Interviewer: The target is a DUF306 domain-containing protein from Novosphingobium.

Target sequence: MLLRSALILALSLGAASCGTGPKADVQLKGSAWRFALIDGKRPSTDAASIIFLGSKIRVQIGCNLMEGKWSMQDDRLVAAALSQSEIPCNNPVWGQEKAVTALLVATPRLAVDENRMIIQSSGHTAELVRDLQAAK

Starting nanobody, numbered sequentially: QVQLVESGGGLVQAGGSLRLSCTASGRTLDDYDVAWFRQAPGKEREFLATVLWIGGITYYMDSVKGRFTISRDKGKNTVYLQMDSLKPEDTAVYYCTARGVTSVKFAYWGQGTQVTVSS

This is the structural model for those sequences.
Amino acid sequence: MLLRSALILALSLGAASCGTGPKADVQLKGSAWRFALIDGKRPSTDAASIIFLGSKIRVQIGCNLMEGKWSMQDDRLVAAALSQSEIPCNNPVWGQEKAVTALLVATPRLAVDENRMIIQSSGHTAELVRDLQAAK
Amino acid sequence: QVQLVESGGGLVQAGGSLRLSCTASGRTLDDYDVAWFRQAPGKEREFLATVLWIGGITYYMDSVKGRFTISRDKGKNTVYLQMDSLKPEDTAVYYCTARGVTSVKFAYWGQGTQVTVSS
């Protein structure tokens, strides 16, 4: 009994050109996000946020700001040329700052919809919610 | 170029309150993160609190959290530091500072305002 079904099933792989890359870029530009979870735990501070400004990404976990350039390559966030402020602070967020730094430099997978974002590498995961008030 | 002027300092009894103001000229503060630092005699300058340019996001050091409140008045181009339950240890020169949205460094500083808390 042979598979005589020579019917060529067109594999619908989405657009051959990219899939989801351009849509993620559109949803991120000019947007602000608050961390809901960092490695499964709530952020230690209310300031924990990511902001996308044109080609710039700004990340605050504690008292220090991290900034670099962002782009999407397929479903991965590329954060390059990261620099960080050097304010001496004794906030107990050091572990979470390290986790988010490690996440961002690992070229993590990024999934986003209207209100929620997940950033994931093999070592770290962050979940964020859109901050609609930050658009003012 | 933004220029910052602090005001509202003075002498206050322990347990009392003061509100410091940081008024900007030259540019609106709407596109700046603004922070308060202080420096007590013989000590290094100490970060206290910040309000990010994107509205409502604030951060406080544990030493002042619950006692100090940073806020923004866009109409007056002013950032406030409300200081409650003041202690003699809060005696210092208080500085307002700002950084633009494309920088991690606080580059603009006021000249400071003295706060003295008597026991």
């Amino acid at each position: 009994m042979l598979l005589r079904s020579a019917l060529i099933l067109a594999l619908s792989l989405g657009a051959a050109s990219c899939g989801t890359g351009p849509k993620a870029d559109v949803q991120l530009k000019g947007s602000a996000w608050r961390f809901a979870l960092i490695d499964g735990k709530r952020p230690s501070t209310d300031a924990a946020s990511i902001i996308f400004l044109g080609s710039k990404i700004r990340v605050q976990i504690g008292c220090n700001l991290m900034e670099g350039k962002w782009s999407m390559q397929d479903d991965r966030l590329v954060a390059a040329a990261l620099s960080q402020s050097e304010i001496p602070c004794n906030n107990p967020v050091w572990g979470q700052e390290k986790a988010v730094t490690a996440l961002l430099v690992a070229t993590p997978r990024l999934a986003v919809d209207e209100n929620r974002m997940i950033i994931q590498s093999s070592g770290h995961t962050a979940e964020l919610v859109r901050d609609l008030q930050a658009a003012k | 170029q933004v220029q910052l002027v602090e005001s509202g300092g003075g002498l206050v009894q322990a347990g009392g309150s003061l509100r410091l103001s940081c008024t900007a000229s030259g540019r609106t503060l709407d596109d700046y993160d603004v922070a308060w630092f202080r420096q007590a005699p013989g000590k290094e300058r100490e970060f206290l609190a910040t309000v990010l340019w994107i509205g409502g996001i604030t951060y406080y050091m544990d030493s002042v959290k619950g006692r100090f409140t940073i806020s923004r008045d866009k109409g007056k181009n002013t950032v406030y530091l409300q200081m409650d339950s003041l202690k003699p240890e809060d005696t210092a020169v208080y500085y307002c500072t700002a950084r633009g949205v494309t920088s991690v460094k606080f580059a603009y500083w006021g000249q400071g305002t003295q706060v003295t808390v008597s026991s």

Designer: Every structure and binding outcome here is a computed prediction, not a measurement.

Interviewer: The binder's Arg99 rests on target Leu65, near the like-charged Arg58, and its Phe106 meets target Ile87. Rate R99K with F106I as positive, negative or null for predicted affinity.

Designer: Negative, most likely. No reliable pose emerges. Both replacements are smaller and may pack less well, but I can't separate their effects.

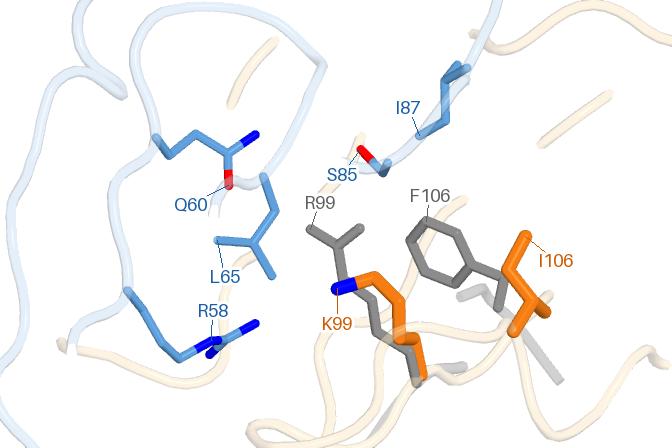
R99K and F106I on the parent's pose near target Arg58, Leu65 and Ile87, with old side chains gray, new ones orange and target residues blue. Only one of the repeated predictions is pictured each time, with dashes for its possible hydrogen bonds; the description keeps to bonds found in a majority of the models.

Interviewer: Binder Asp33 forms a salt bridge with target Arg58, while binder Tyr59 lies against target Thr45, Ala47, Gly62 and Cys63. Is D33E with Y59M a predicted improvement or regression?

Designer: A regression, with no dependable pose. A longer acid could misplace the bridge, or methionine could be a poor substitute for a flat ring.

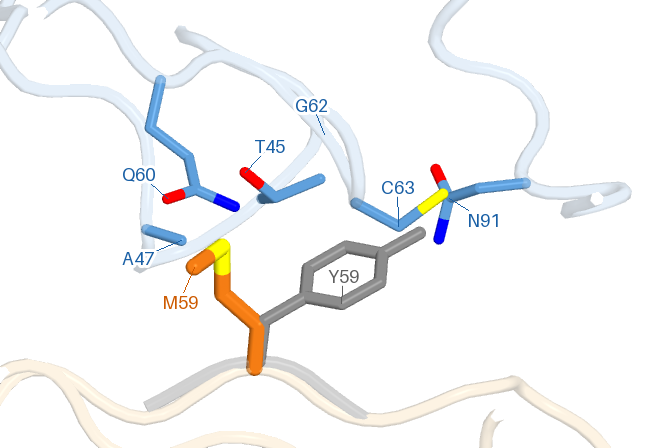
Y59M on the parent's pose, near target Thr45, Gly62 and Cys63.

Interviewer: In the binder's CDR2, Leu52 touches target Gln60, and Ile57 touches target Arg34 and Ala47. What happens to affinity with L52R and I57S?

Designer: Predicted affinity rises, making this the parent sequence. Arg52 keeps Gln60 and hydrogen-bonds to the target's Gly62 backbone, while Ser57 retains only Ala47. The new bond may help, though neither mutation is isolated.

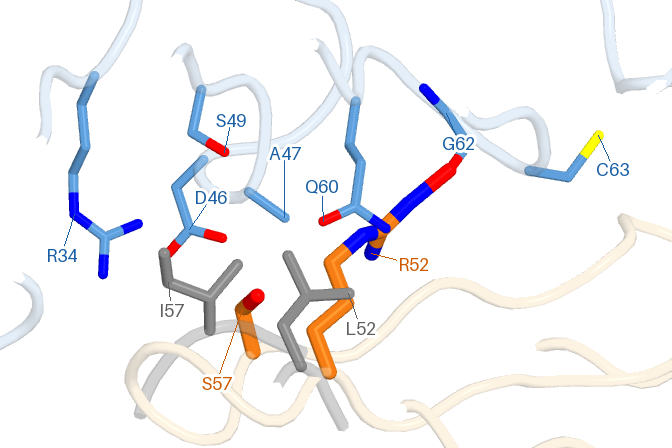
L52R and I57S near target Arg34, Ala47, Gln60 and Gly62.

Interviewer: Binder Tyr59 now sits against target Thr45, Gly62, Cys63 and Val93, and hydrogen-bonds to Asn90. Is Y59F worse at binding than the parent sequence?

Designer: No, it's predicted to be better, and it carries forward. The Asn90 bond goes, but Phe59 keeps the packing and adds target Cys89. This largely nonpolar patch seems to suit a ring without a hydroxyl.

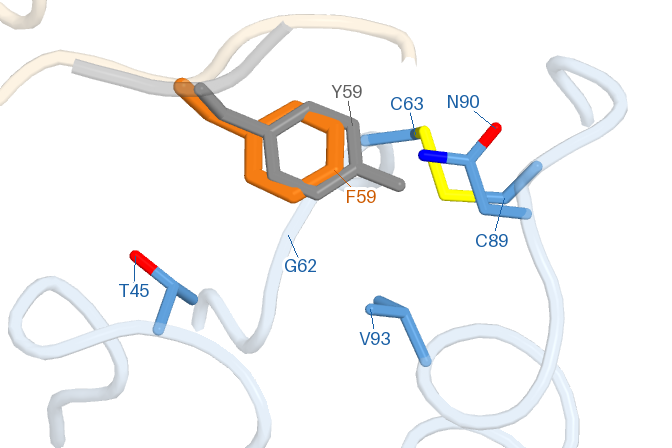
Y59F among target Thr45, Cys63, Cys89, Asn90 and Val93.

Interviewer: Binder Phe59 occupies that patch, and binder Gly55 grazes target Ala134. What does G55I with F59H do to binding?

Designer: It sharply weakens predicted binding, leaving no convincing pose. Histidine may be too polar for the patch, and isoleucine may strain CDR2.

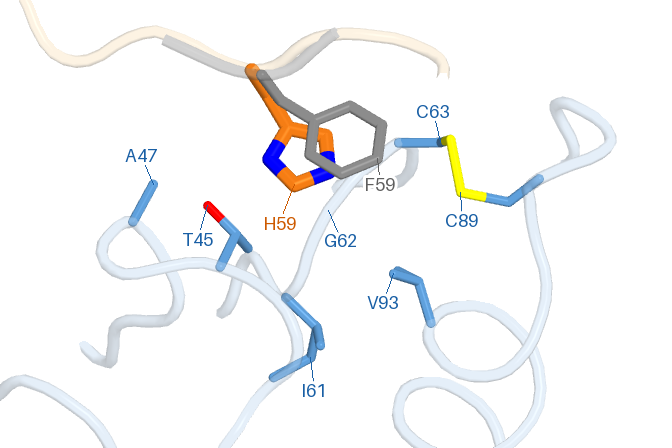
F59H on the parent's pose, near target Cys63, Cys89 and Val93.

Interviewer: Binder Arg52 currently hydrogen-bonds to target Gln60 and the Ala47 backbone. In CDR3, Val101 brushes target Lys56, Arg58 and Glu67. Tell me whether R52Q with V101R affects binding.

Designer: It seems to: modelled binding improves, and both join the parent sequence. Gln52 stays against Gln60 and hydrogen-bonds to target Arg58, while Arg101 only skims Glu67. A neutral amide plausibly suits Arg58's surroundings better than another positive charge, but either mutation could contribute.

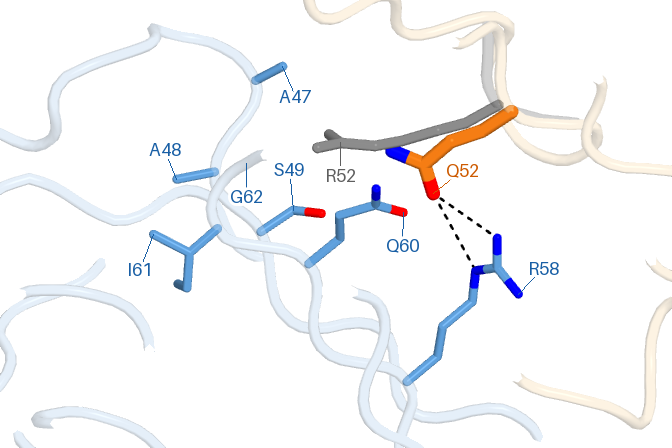
R52Q near target Ala47, Arg58 and Gln60.

Interviewer: With binder Gln52 bonded to Arg58 and resting on Gln60, rate Q52R alone for predicted affinity.

Designer: Negative, most likely. Arg52 keeps Gln60 but bonds to target Ser49 instead of Arg58. This isolates glutamine's advantage over arginine here, perhaps owing to that Arg58 bond.

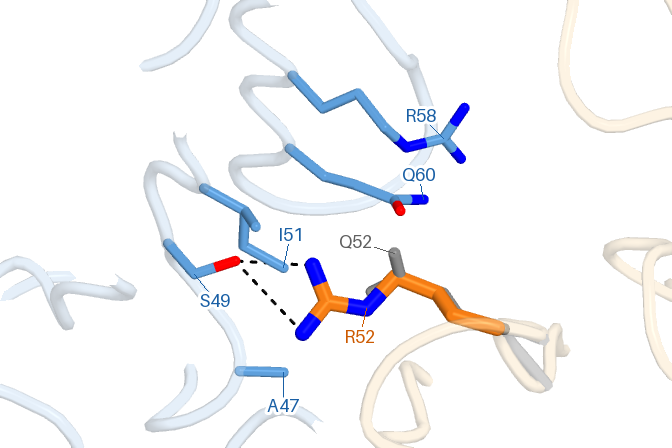
Q52R near target Ser49, Arg58 and Gln60.

Interviewer: Starting again from Gln52 and its Arg58 bond, add binder Ser103, which lightly touches target Leu65 and Glu67. Is Q52H with S103G an improvement or a regression?

Designer: Neither; it's predicted to perform on par, so the parent sequence stays. His52 bonds to target Gln60, and CDR3 gains backbone bonds, from Gly103 to Glu67 and from Gly100 and Arg101 to Arg58. These may offset the lost Gln52 bond.

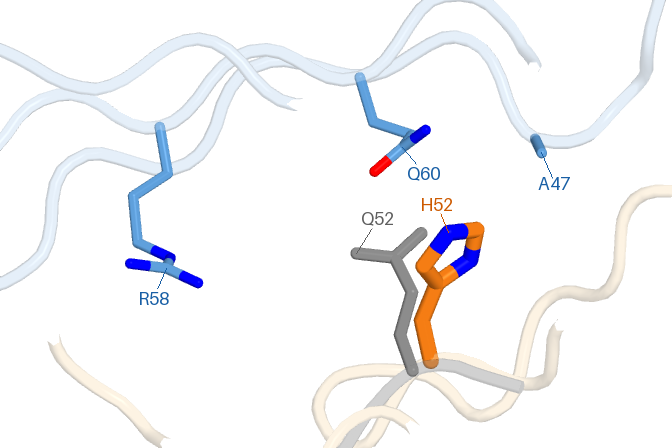
Q52H near target Ala47, Arg58 and Gln60.

Interviewer: Binder Thr102 makes only glancing contact with target Lys56 and Glu67. What happens to affinity when T102N is introduced?

Designer: Computed affinity rises, and Asn102 enters the parent sequence. It hydrogen-bonds to Lys56, probably because its amide reaches farther than threonine's hydroxyl.

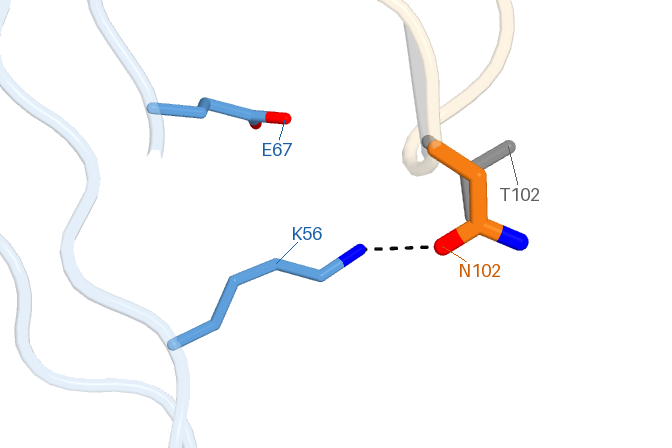
T102N near target Lys56 and Glu67.

Interviewer: Binder Asp33, in CDR1, still pairs with target Arg58. Is D33L worse at binding?

Designer: Yes, far worse in the prediction, with no trustworthy pose. Leucine is similar in shape but uncharged, which suggests the salt bridge anchors the interface.

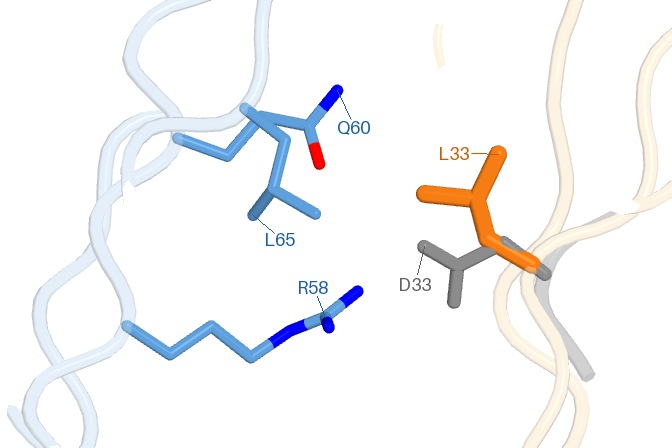
D33L on the parent's pose, near target Arg58, Gln60 and Leu65.

Interviewer: Binder Arg99, in CDR3, lies on target Leu65, close to Arg58's positive charge. What does R99S do to binding?

Designer: It greatly weakens predicted binding, and the pose becomes uncertain. Serine removes the like charge, but also the long side chain covering Leu65, which may matter more.

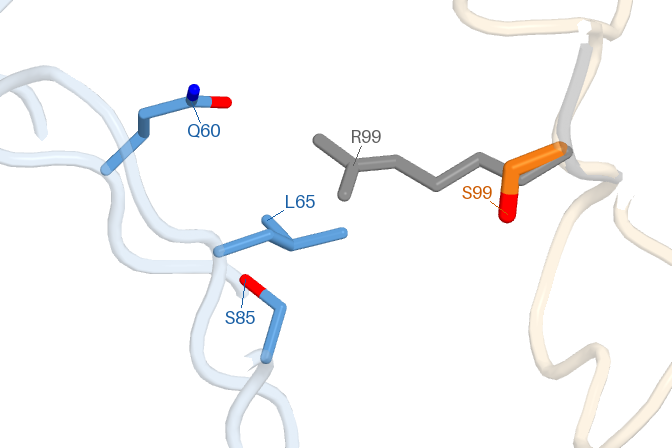
R99S on the parent's pose, near target Gln60, Leu65 and Ser85.

Interviewer: Tell me whether R99E, at that same spot by Leu65 and Arg58, affects binding.

Designer: It seems to: predicted binding drops steeply, without a credible pose. An acid might look complementary to Arg58, yet arginine's reach or shape apparently counts for more. The contacts don't fully explain this.

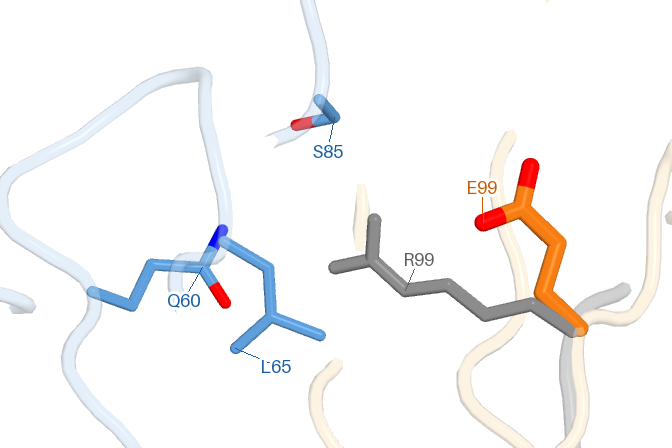
R99E on the parent's pose, near target Gln60, Leu65 and Ser85.

Interviewer: Take the binder's Asp33, bridging to Arg58, and Arg99, on Leu65. Rate D33Q with R99T for predicted affinity.

Designer: Strongly negative, most likely, with no settled pose. Glutamine can't form a salt bridge and threonine is short, so either could be responsible.

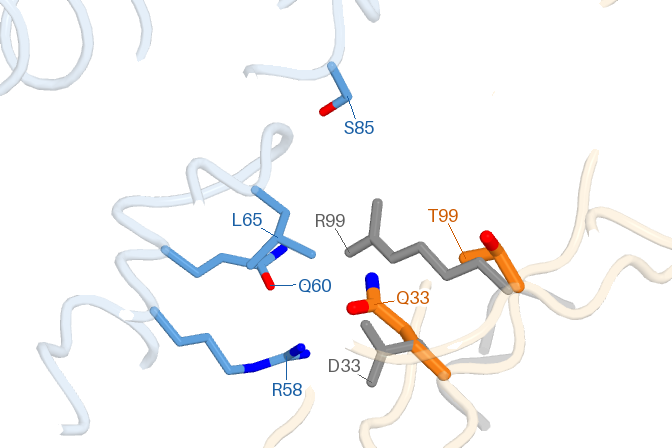
D33Q and R99T on the parent's pose, near target Arg58 and Leu65.

Interviewer: Now pair that salt-bridging Asp33 with binder Phe59, in the patch around target Cys63 and Val93. Is D33Q with F59M an improvement or a regression?

Designer: A large predicted regression, again lacking a reliable pose. Losing the charge might be enough, so methionine's own effect remains unclear.

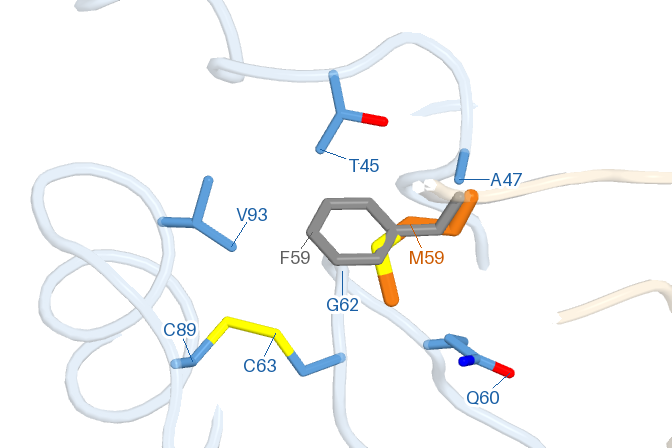
F59M on the parent's pose, near target Cys63, Cys89 and Val93.

Interviewer: Binder Val104, in CDR3, nestles against target Leu65, Glu67, Ser83, Gln84 and Ser85. What happens to affinity with V104S?

Designer: Predicted affinity falls a long way. Ser104 keeps Leu65, bonds to Ser83 and uses its backbone to bond to Glu67, but the other packing goes. Elsewhere, binder Gln52 loses its Arg58 bond, and binder Ile54 leaves target Leu53 and Arg58. New hydrogen bonds apparently can't replace valine's nonpolar bulk.

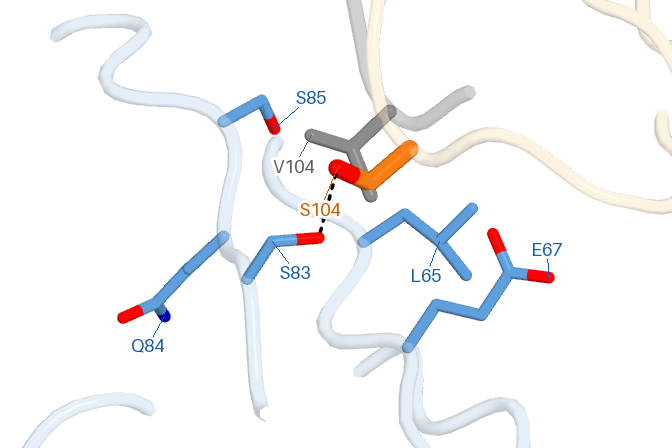
V104S among target Leu65, Glu67, Ser83, Gln84 and Ser85.

Interviewer: Binder Gly55 just reaches target Ala134. Is G55I alone worse at binding than the parent sequence?

Designer: Yes, it's predicted to be worse. Ile55 does settle against Ala134, but binder Gln52 and Ile54 both lose hold of target Arg58. A branched residue may distort a loop that relies on glycine's flexibility.

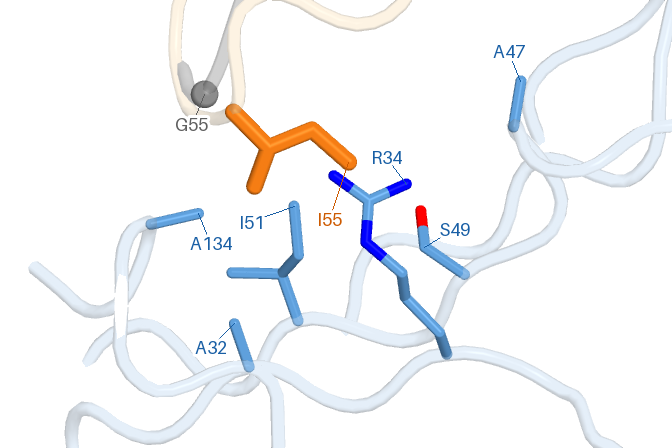
G55I near target Ile51 and Ala134.

Interviewer: Which design comes out best overall?

Designer: The one carrying L52Q, I57S, Y59F, V101R and T102N. It has a confident modelled interface and is predicted to bind far better than the start.

Its sequence: QVQLVESGGGLVQAGGSLRLSCTASGRTLDDYDVAWFRQAPGKEREFLATVQWIGGSTFYMDSVKGRFTISRDKGKNTVYLQMDSLKPEDTAVYYCTARGRNSVKFAYWGQGTQVTVSS

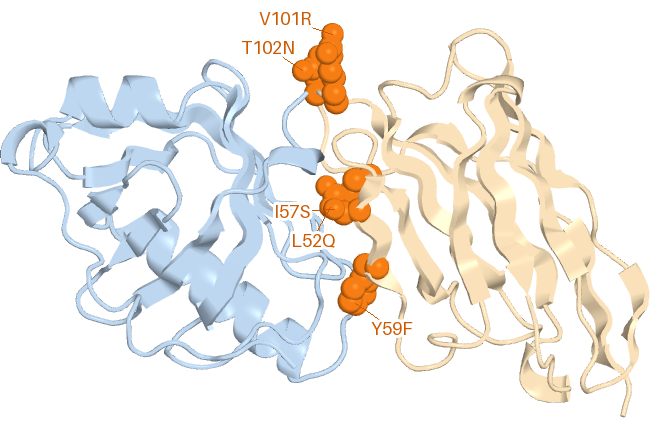
The whole final complex, with the target pale blue, the binder pale orange and the changed side chains as orange spheres.

Interviewer: What does this target want from a binder?

Designer: The predictions favor aspartate at binder position 33 and glutamine at 52, both engaging target Arg58, and asparagine at 102 for target Lys56. They favor phenylalanine at 59 for the patch around target Cys63, Cys89 and Val93, and arginine at 99 and valine at 104 over target Leu65. Binder Phe37, Phe47 and Phe106 gather on target Ile87, and binder Ile54 covers target Ile51 and Leu53, though none of these is mutated alone.

The predictions argue against removing the charge at 33, shortening Arg99 or reversing its charge, making 104 small and polar, or adding bulk at 55. An extra contact seems to help little when it comes at the expense of existing packing or the hold on Arg58.